The starting design was a 64-residue helical minibinder set against a RimJ/RimL family protein N-acetyltransferase from Actinomycetota. All structures and binding effects described here were computed, not measured.

Target: MTLALPTPAVLTDAVVRLEPLTPAHVADLFFASGKDDELWQWMPAATPRTEDDMARIVRSLVDNPARVPYAVIHEGRAIGSTSFCDVPGFDLSVEIGWTWYGRAYWRTAVNTSCKVLLIDHVFGGHEHNRVLLKTDDRNTRSQRAIARIGGVHEATLRRHRPRPDGTWRDTVCFGILREEWPAHRARLTGR

Starting design: MDIRDLFTDEELKKVKKLFSNYMDVLFGGPGGMKVAKEKFSEKEVERLFKEFLYENFPEYVDNR

Modelled complex:
Amino acid sequence: MTLALPTPAVLTDAVVRLEPLTPAHVADLFFASGKDDELWQWMPAATPRTEDDMARIVRSLVDNPARVPYAVIHEGRAIGSTSFCDVPGFDLSVEIGWTWYGRAYWRTAVNTSCKVLLIDHVFGGHEHNRVLLKTDDRNTRSQRAIARIGGVHEATLRRHRPRPDGTWRDTVCFGILREEWPAHRARLTGR
Amino acid sequence: MDIRDLFTDEELKKVKKLFSNYMDVLFGGPGGMKVAKEKFSEKEVERLFKEFLYENFPEYVDNR
Repeated sequence: MTLALPTPAVLTDAVVRLEPLTPAHVADLFFASGKDDELWQWMPAATPRTEDDMARIVRSLVDNPARVPYAVIHEGRAIGSTSFCDVPGFDLSVEIGWTWYGRAYWRTAVNTSCKVLLIDHVFGGHEHNRVLLKTDDRNTRSQRAIARIGGVHEATLRRHRPRPDGTWRDTVCFGILREEWPAHRARLTGR
Repeated sequence: MDIRDLFTDEELKKVKKLFSNYMDVLFGGPGGMKVAKEKFSEKEVERLFKEFLYENFPEYVDNR
């Protein structure tokens, strides 16, 4: 039996509040990240051009039983999203994925805070022993961000997923083990 | 084994709707399945559906 996804709890620190994703977040998410082709080129979704496009994305995450999707709240507004995702065939593992933030929040404390909150939630409250993170092999920014939080390269899956343009993406996979996290967490938070 | 054999007919109806929604998200609007069939071969679309089932309903696979 596959271990259940982490419980959908509100997670908060000084930078962000992660709360369950709902349709109420659509307008904020579209404002922060809509129409941005540079952002959405790496996502398994076409760039949302309207609020209806963003609503379709949000509904697909909320309605999917293999996801626990969060809205990323920063200074009172939803500026991005991130999800726990099932890892088929790998018990005691969970993926952090379906992650995006409005471009204004790139290279800020937002991503690190989200990852610390999510990984602490997994390793501090559940029996999972591994967190998986994946990104497009062409997305060097995401790869560096994952490595910075402590992700260890495990695989490149060639022709792994379709892109919206009809090409196939190669996916780079990283893992963080439960016993590795305390050291990374201390480095990332100064504690 | 065909992963579809692990689902009842009722379950397959529900997951086909979810897959159609995923195609609409991937290709940016209603009619995503039609776009998928234009961009990918029939076998590639079948692969996408089967992988969708495996990734989103792993309990049917991992418990067998």

The binder's first helix lay against target Pro44 to Ala46, Arg56, Ile57, Pro162 and Pro164. Its second helix and the following loop reached target Gly166, while its third ran from target Trp168 and Arg161 toward Pro65 and Pro88.

The first design was V25A+R47M+E55K. Binder Val25 had rested on target Ala45, Arg56 and Ile57, Arg47 on Trp168 while bonding to the Arg159 backbone, and Glu55 on Pro88 while pairing with Arg161. Think of this set as a large predicted downgrade to binding. The binder could no longer be placed reliably. Reduced packing, a missing hydrogen bond and a reversed charge were all plausible causes.

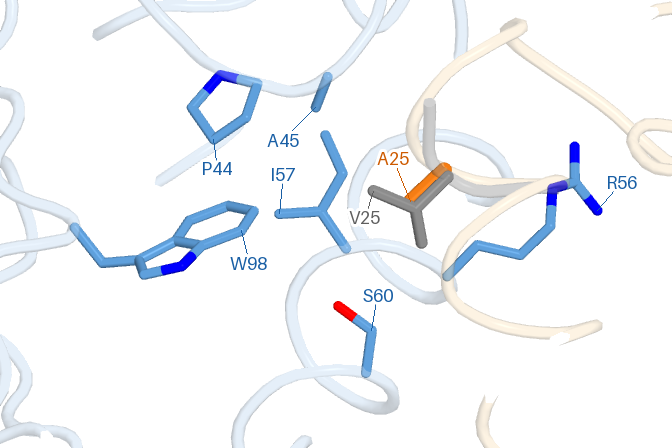
V25A, with the old side chain in gray, the new in orange, and target residues including Ala45, Arg56 and Ile57 in blue. The close-ups each come from a single predicted structure, whose polar contacts are dashed; the text goes by what most predictions agree on, which may be fewer bonds.

Next came G28K+N63D. Binder Gly28 had grazed target Ala46, Asp53 and Arg56, and Asn63 had brushed Met1. With these introduced, the computed verdict was severe impairment. Binder Lys28 met target Ala46 and Arg49, whose positive charge may have repelled it, and Asp63 found no lasting partner.

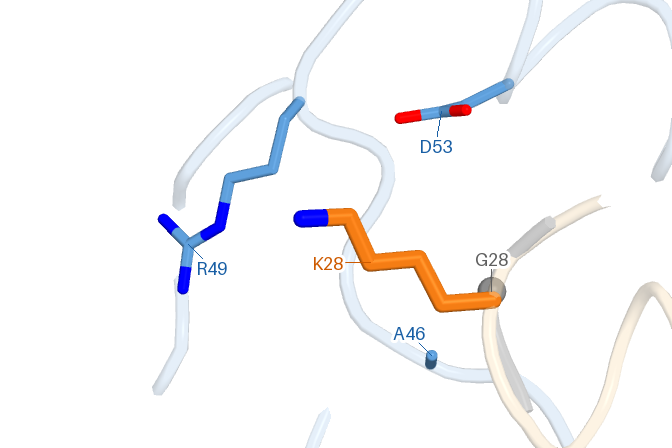
G28K near target Ala46, Arg49 and Asp53.

F40Q+E44H+R47S changed three binder residues touching target Trp168; Phe40 had also covered Pro162 and Gly166. According to the prediction, the binder became far worse at holding the target. Its Gln40 bonded to the target Gly166 backbone and His44 stayed on Trp168, but Ser47 and Leu48 lost that ring. Uncovering this hydrophobic patch probably outweighed the new bond.

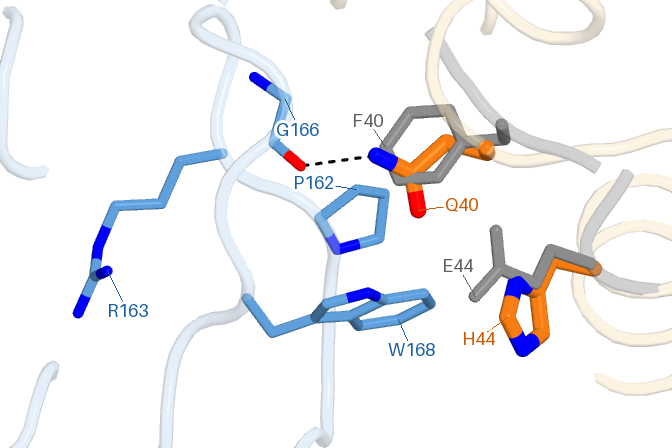
F40Q and E44H near target Pro162, Gly166 and Trp168.

V25M+R47K replaced the binder valine beside target Ile57 and the arginine on Trp168. As a result, much predicted affinity was lost. Binder Met25 reached target Ser60 and Trp98 but left Arg56, and Lys47 held nothing steadily. Positive charge alone apparently could not replace arginine's flat, hydrogen-bonding tip, although the methionine may have shared the blame.

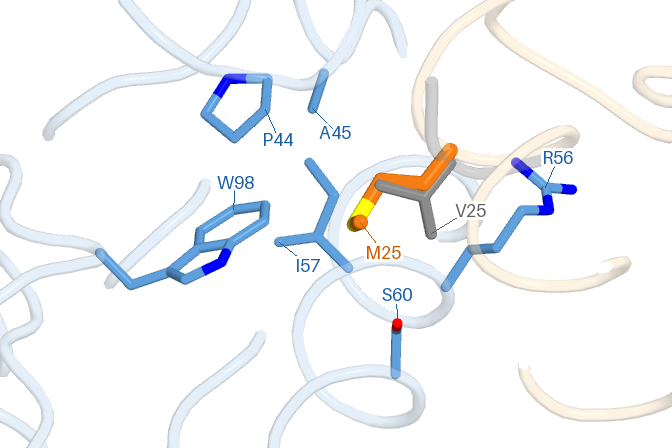
V25M among target Ala45, Arg56, Ile57, Ser60 and Trp98.

L26Y altered a binder leucine that sat among target Pro44, Pro162 and Pro164 and bonded backbone to backbone with Ala46. The variant was predicted to be strongly affinity-lowering. No dependable binding arrangement emerged, suggesting that this proline-lined space could not accommodate a larger, rigid ring with a polar tip.

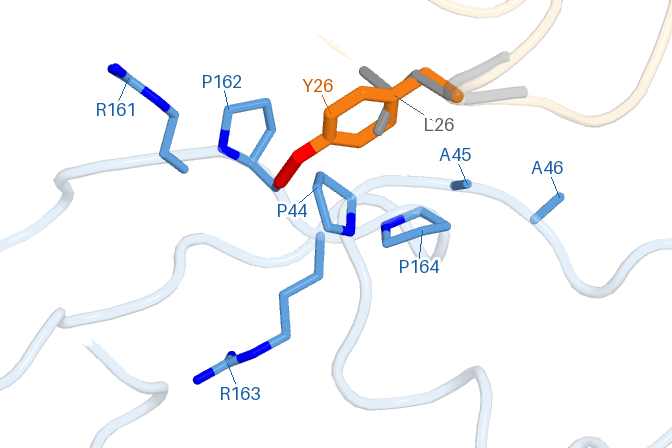
L26Y among target Pro44, Ala46, Pro162 and Pro164.

In N21D+Y22E+N56M, binder Asn21 had lacked a steady partner, Tyr22 had skimmed target Pro44 and Pro162, and Asn56 had bonded to Asn64 and Arg67. Think of the trio as a predicted upgrade, which became the running best. Binder Glu22 formed a salt bridge with target Arg67, Met56 lay on Pro65, and Leu18 gained Asp63. Together these probably outweighed binder Asp21 approaching the like-charged target Asp63 and the third helix shedding some proline contacts.

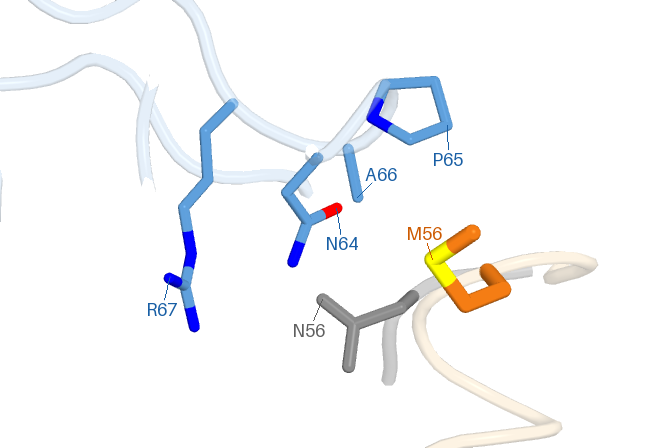
N56M beside target Asn64, Pro65 and Arg67.

L18I+F27W+K39Q followed. Binder Leu18, Phe27 and Lys39 had touched target Asp63, Pro164 and Gly166, respectively. Once they were replaced, the modelled verdict was impairment. Binder Ile18 shifted to target Asn64, Trp27 spanned Pro164 and Gly166, and Gln39 hardly reached Gly166. These modest rearrangements did not clearly explain the loss.

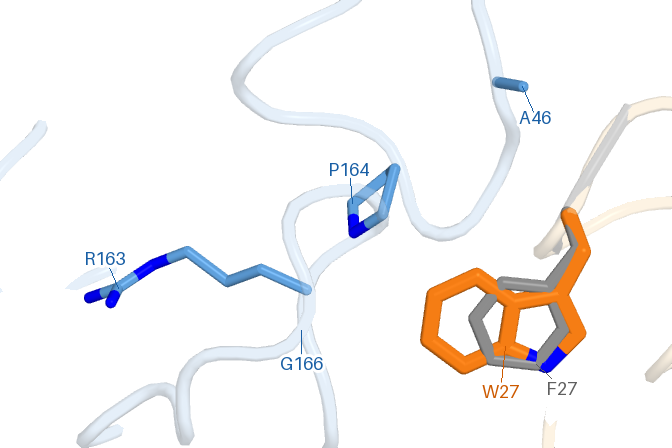
F27W near target Pro164 and Gly166.

G28Y+E51G changed the binder glycine skirting target Ala46 and the glutamate paired with Arg161. The prediction made the binder much worse at holding the target. Its Tyr28 leaned on target Ala46, but the salt bridge vanished, as did a bond from binder Arg47 to the target His160 backbone. Glycine may also have loosened the third helix.

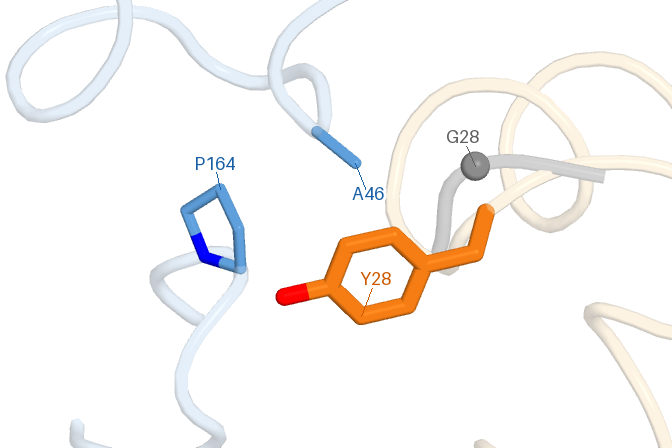
G28Y near target Ala46 and Pro164.

E44Y replaced a binder glutamate lying against target Trp168. Computed affinity fell sharply as a result. The tyrosine still touched that ring, but binder Leu48 left it, and Arg47 lost its bonds to the target backbone at Arg159 and His160. The added bulk seemingly displaced useful neighbours.

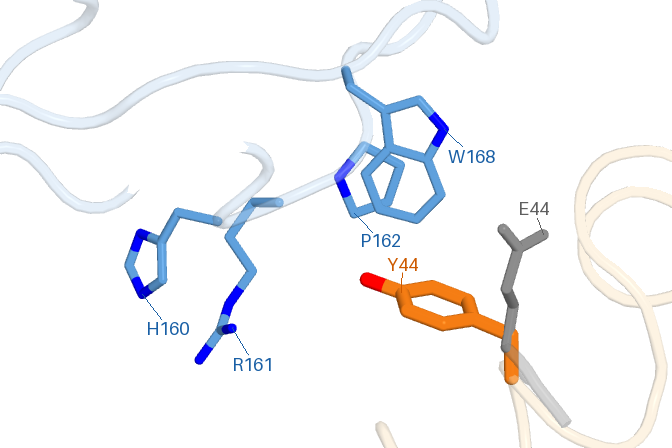
E44Y near target His160, Pro162 and Trp168.

In V25L+R47V, binder Val25 had contacted target Ala45, Arg56, Ile57 and Trp98, while Arg47 had held Trp168 and the nearby backbone. This variant was annotated as strongly affinity-lowering in the prediction. Binder Leu25 lost target Ala45 and Trp98, and Val47 made no stable contact. Leucine perhaps fitted less snugly, and valine's side chain could form no hydrogen bonds.

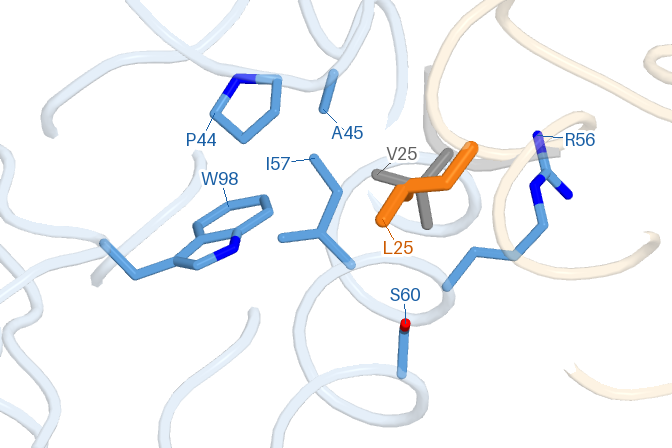
V25L among target Ala45, Arg56, Ile57 and Trp98.

K16E+V45I changed two binder helix residues with no steady hold on the target. Think of this pair as a computed upgrade to binding; it was carried forward. Neither new residue engaged the target either, so contacts offered no explanation. An effect on the binder's own fold or charge was possible.

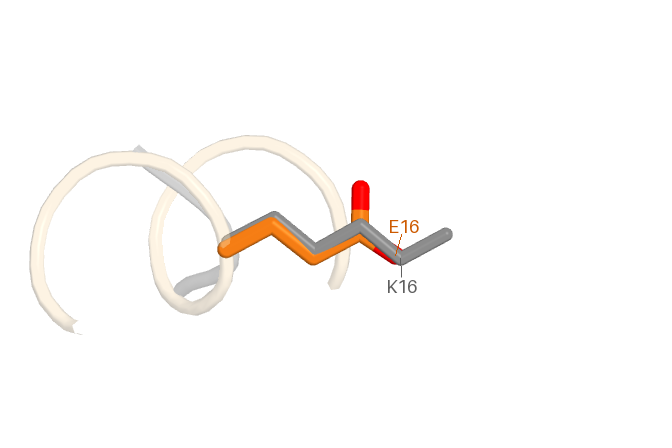
K16E, with no target residue close enough to be drawn.

Next was K39E+E44Q+E55K. In the running best, binder Lys39 had grazed target Asp165 and Gly166, Glu44 had touched Trp168, and Glu55 had skimmed Ala66, Asp86 and Pro88. With these mutations, the predicted verdict was heavy impairment. The complex had no trustworthy arrangement. Repulsion was one possibility, with acid introduced near target Asp165 and lysine near Arg161.

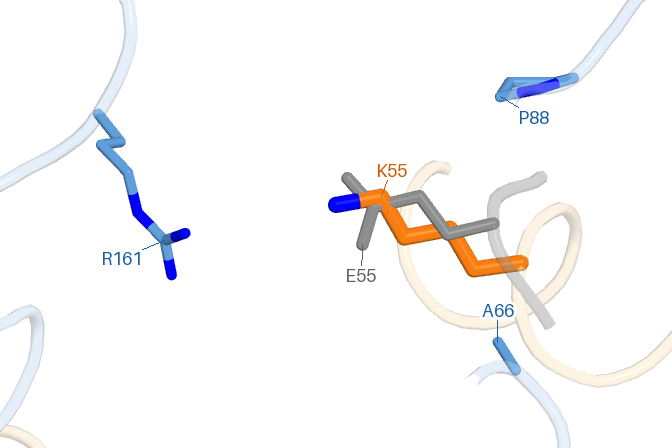
E55K near target Ala66, Pro88 and Arg161.

In D24E+L48Y, binder Asp24 had only brushed target Arg56, whereas Leu48 had nestled against Pro162 and Trp168. According to the prediction, the binder became worse at holding the target. Its Glu24 remained marginal, and Tyr48 traded target Trp168 for Arg161. That exchange may have been costly, even though binder Glu44 gained a hydrogen bond to the tryptophan.

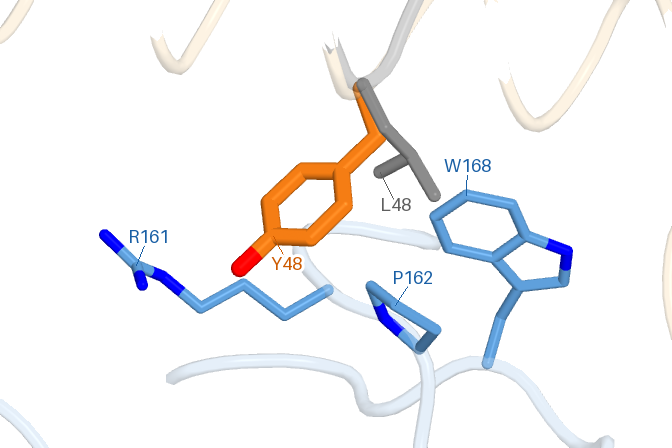
L48Y beside target Arg161, Pro162 and Trp168.

P30A+E51I replaced a binder proline just reaching target Arg56 and the glutamate bridging to Arg161. As a result, predicted affinity was lost. Both new residues touched the target only faintly, and binder Arg47 again released target His160. As with glycine at position 51, the missing salt bridge was a likely contributor, though neither design isolated it.

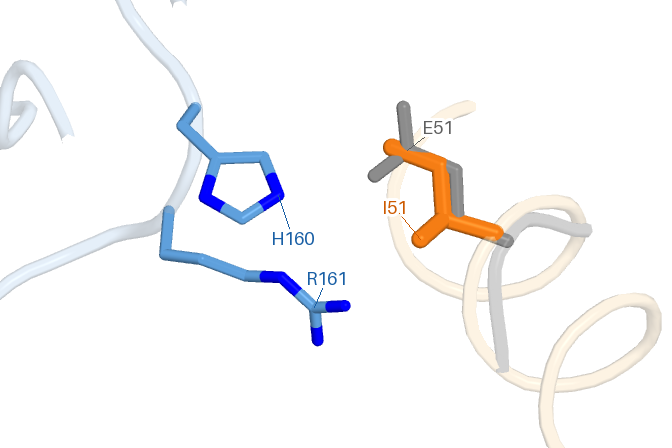
E51I near target His160 and Arg161.

E59Y changed a third-helix binder glutamate that had scarcely reached target Thr2. The variant was predicted to be affinity-enhancing and became the running best. The tyrosine settled against target Pro65, Ala66 and Asp86 and hydrogen-bonded to Asp86, while binder Glu22 gained a bond to target Asn64. A ring with a hydroxyl probably suited this partly nonpolar, partly acidic surface.

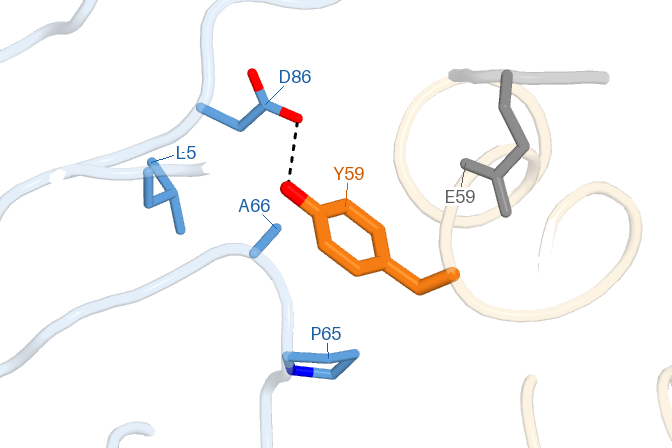
E59Y near target Pro65, Ala66 and Asp86, with the old binder laid onto the new pose.

L18D replaced the binder leucine resting on target Asp63. Think of it as a predicted downgrade. The aspartate made no lasting contact, and binder Glu22 switched from target Asn64 to Ser60. A short acidic side chain presumably gave up packing while facing another acid.

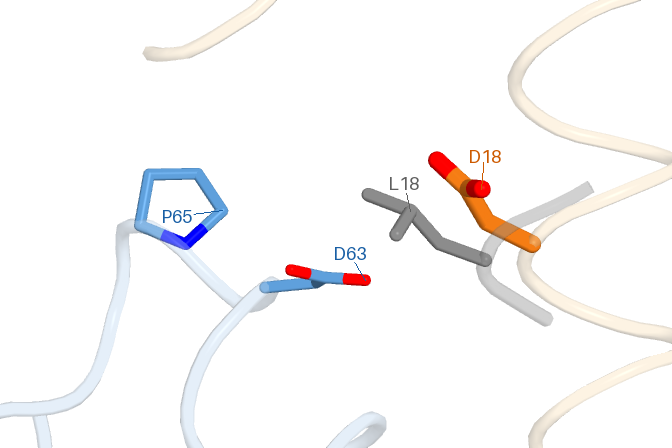
L18D near target Asp63 and Pro65.

The best design overall carried K16E+N21D+Y22E+V45I+N56M+E59Y. It was predicted to bind far better than the start, with a confidently modelled interface.

Final design: MDIRDLFTDEELKKVEKLFSDEMDVLFGGPGGMKVAKEKFSEKEIERLFKEFLYEMFPYYVDNR

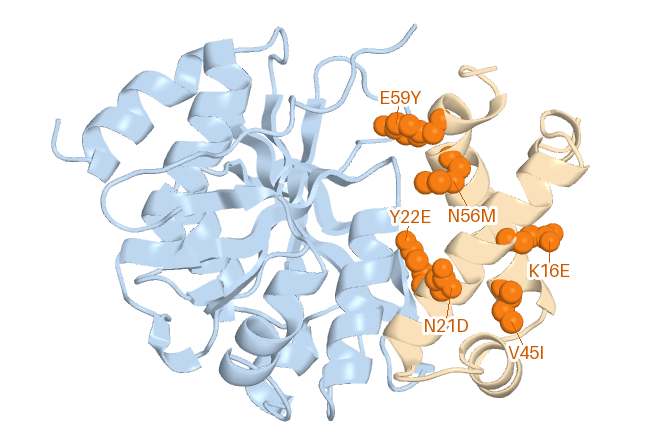
The final complex, with the target in pale blue, the binder in pale orange and side chains that differ from the start as orange spheres.

The predictions favored a core of moderately sized hydrophobic residues: binder Val25 against target Ala45 and Ile57, and Leu26 among the target prolines, both bonding to the Ala46 backbone. Around target Trp168 they favored binder Phe40, Glu44 and Leu48, with Arg47 bonding to the target backbone and Glu51 pairing with target Arg161. At the edge, they favored binder Leu18 on target Asp63, acids at 22 and 55 facing target Arg67, Met56 on target Pro65, and Tyr59 reaching target Asp86.

The clearest things to avoid, each tried alone, were tyrosine at binder position 26 or 44 and aspartate at 18. Replacing binder Val25, Gly28, Arg47 or Glu51, or putting lysine at 55, also accompanied predicted losses, but always alongside other mutations.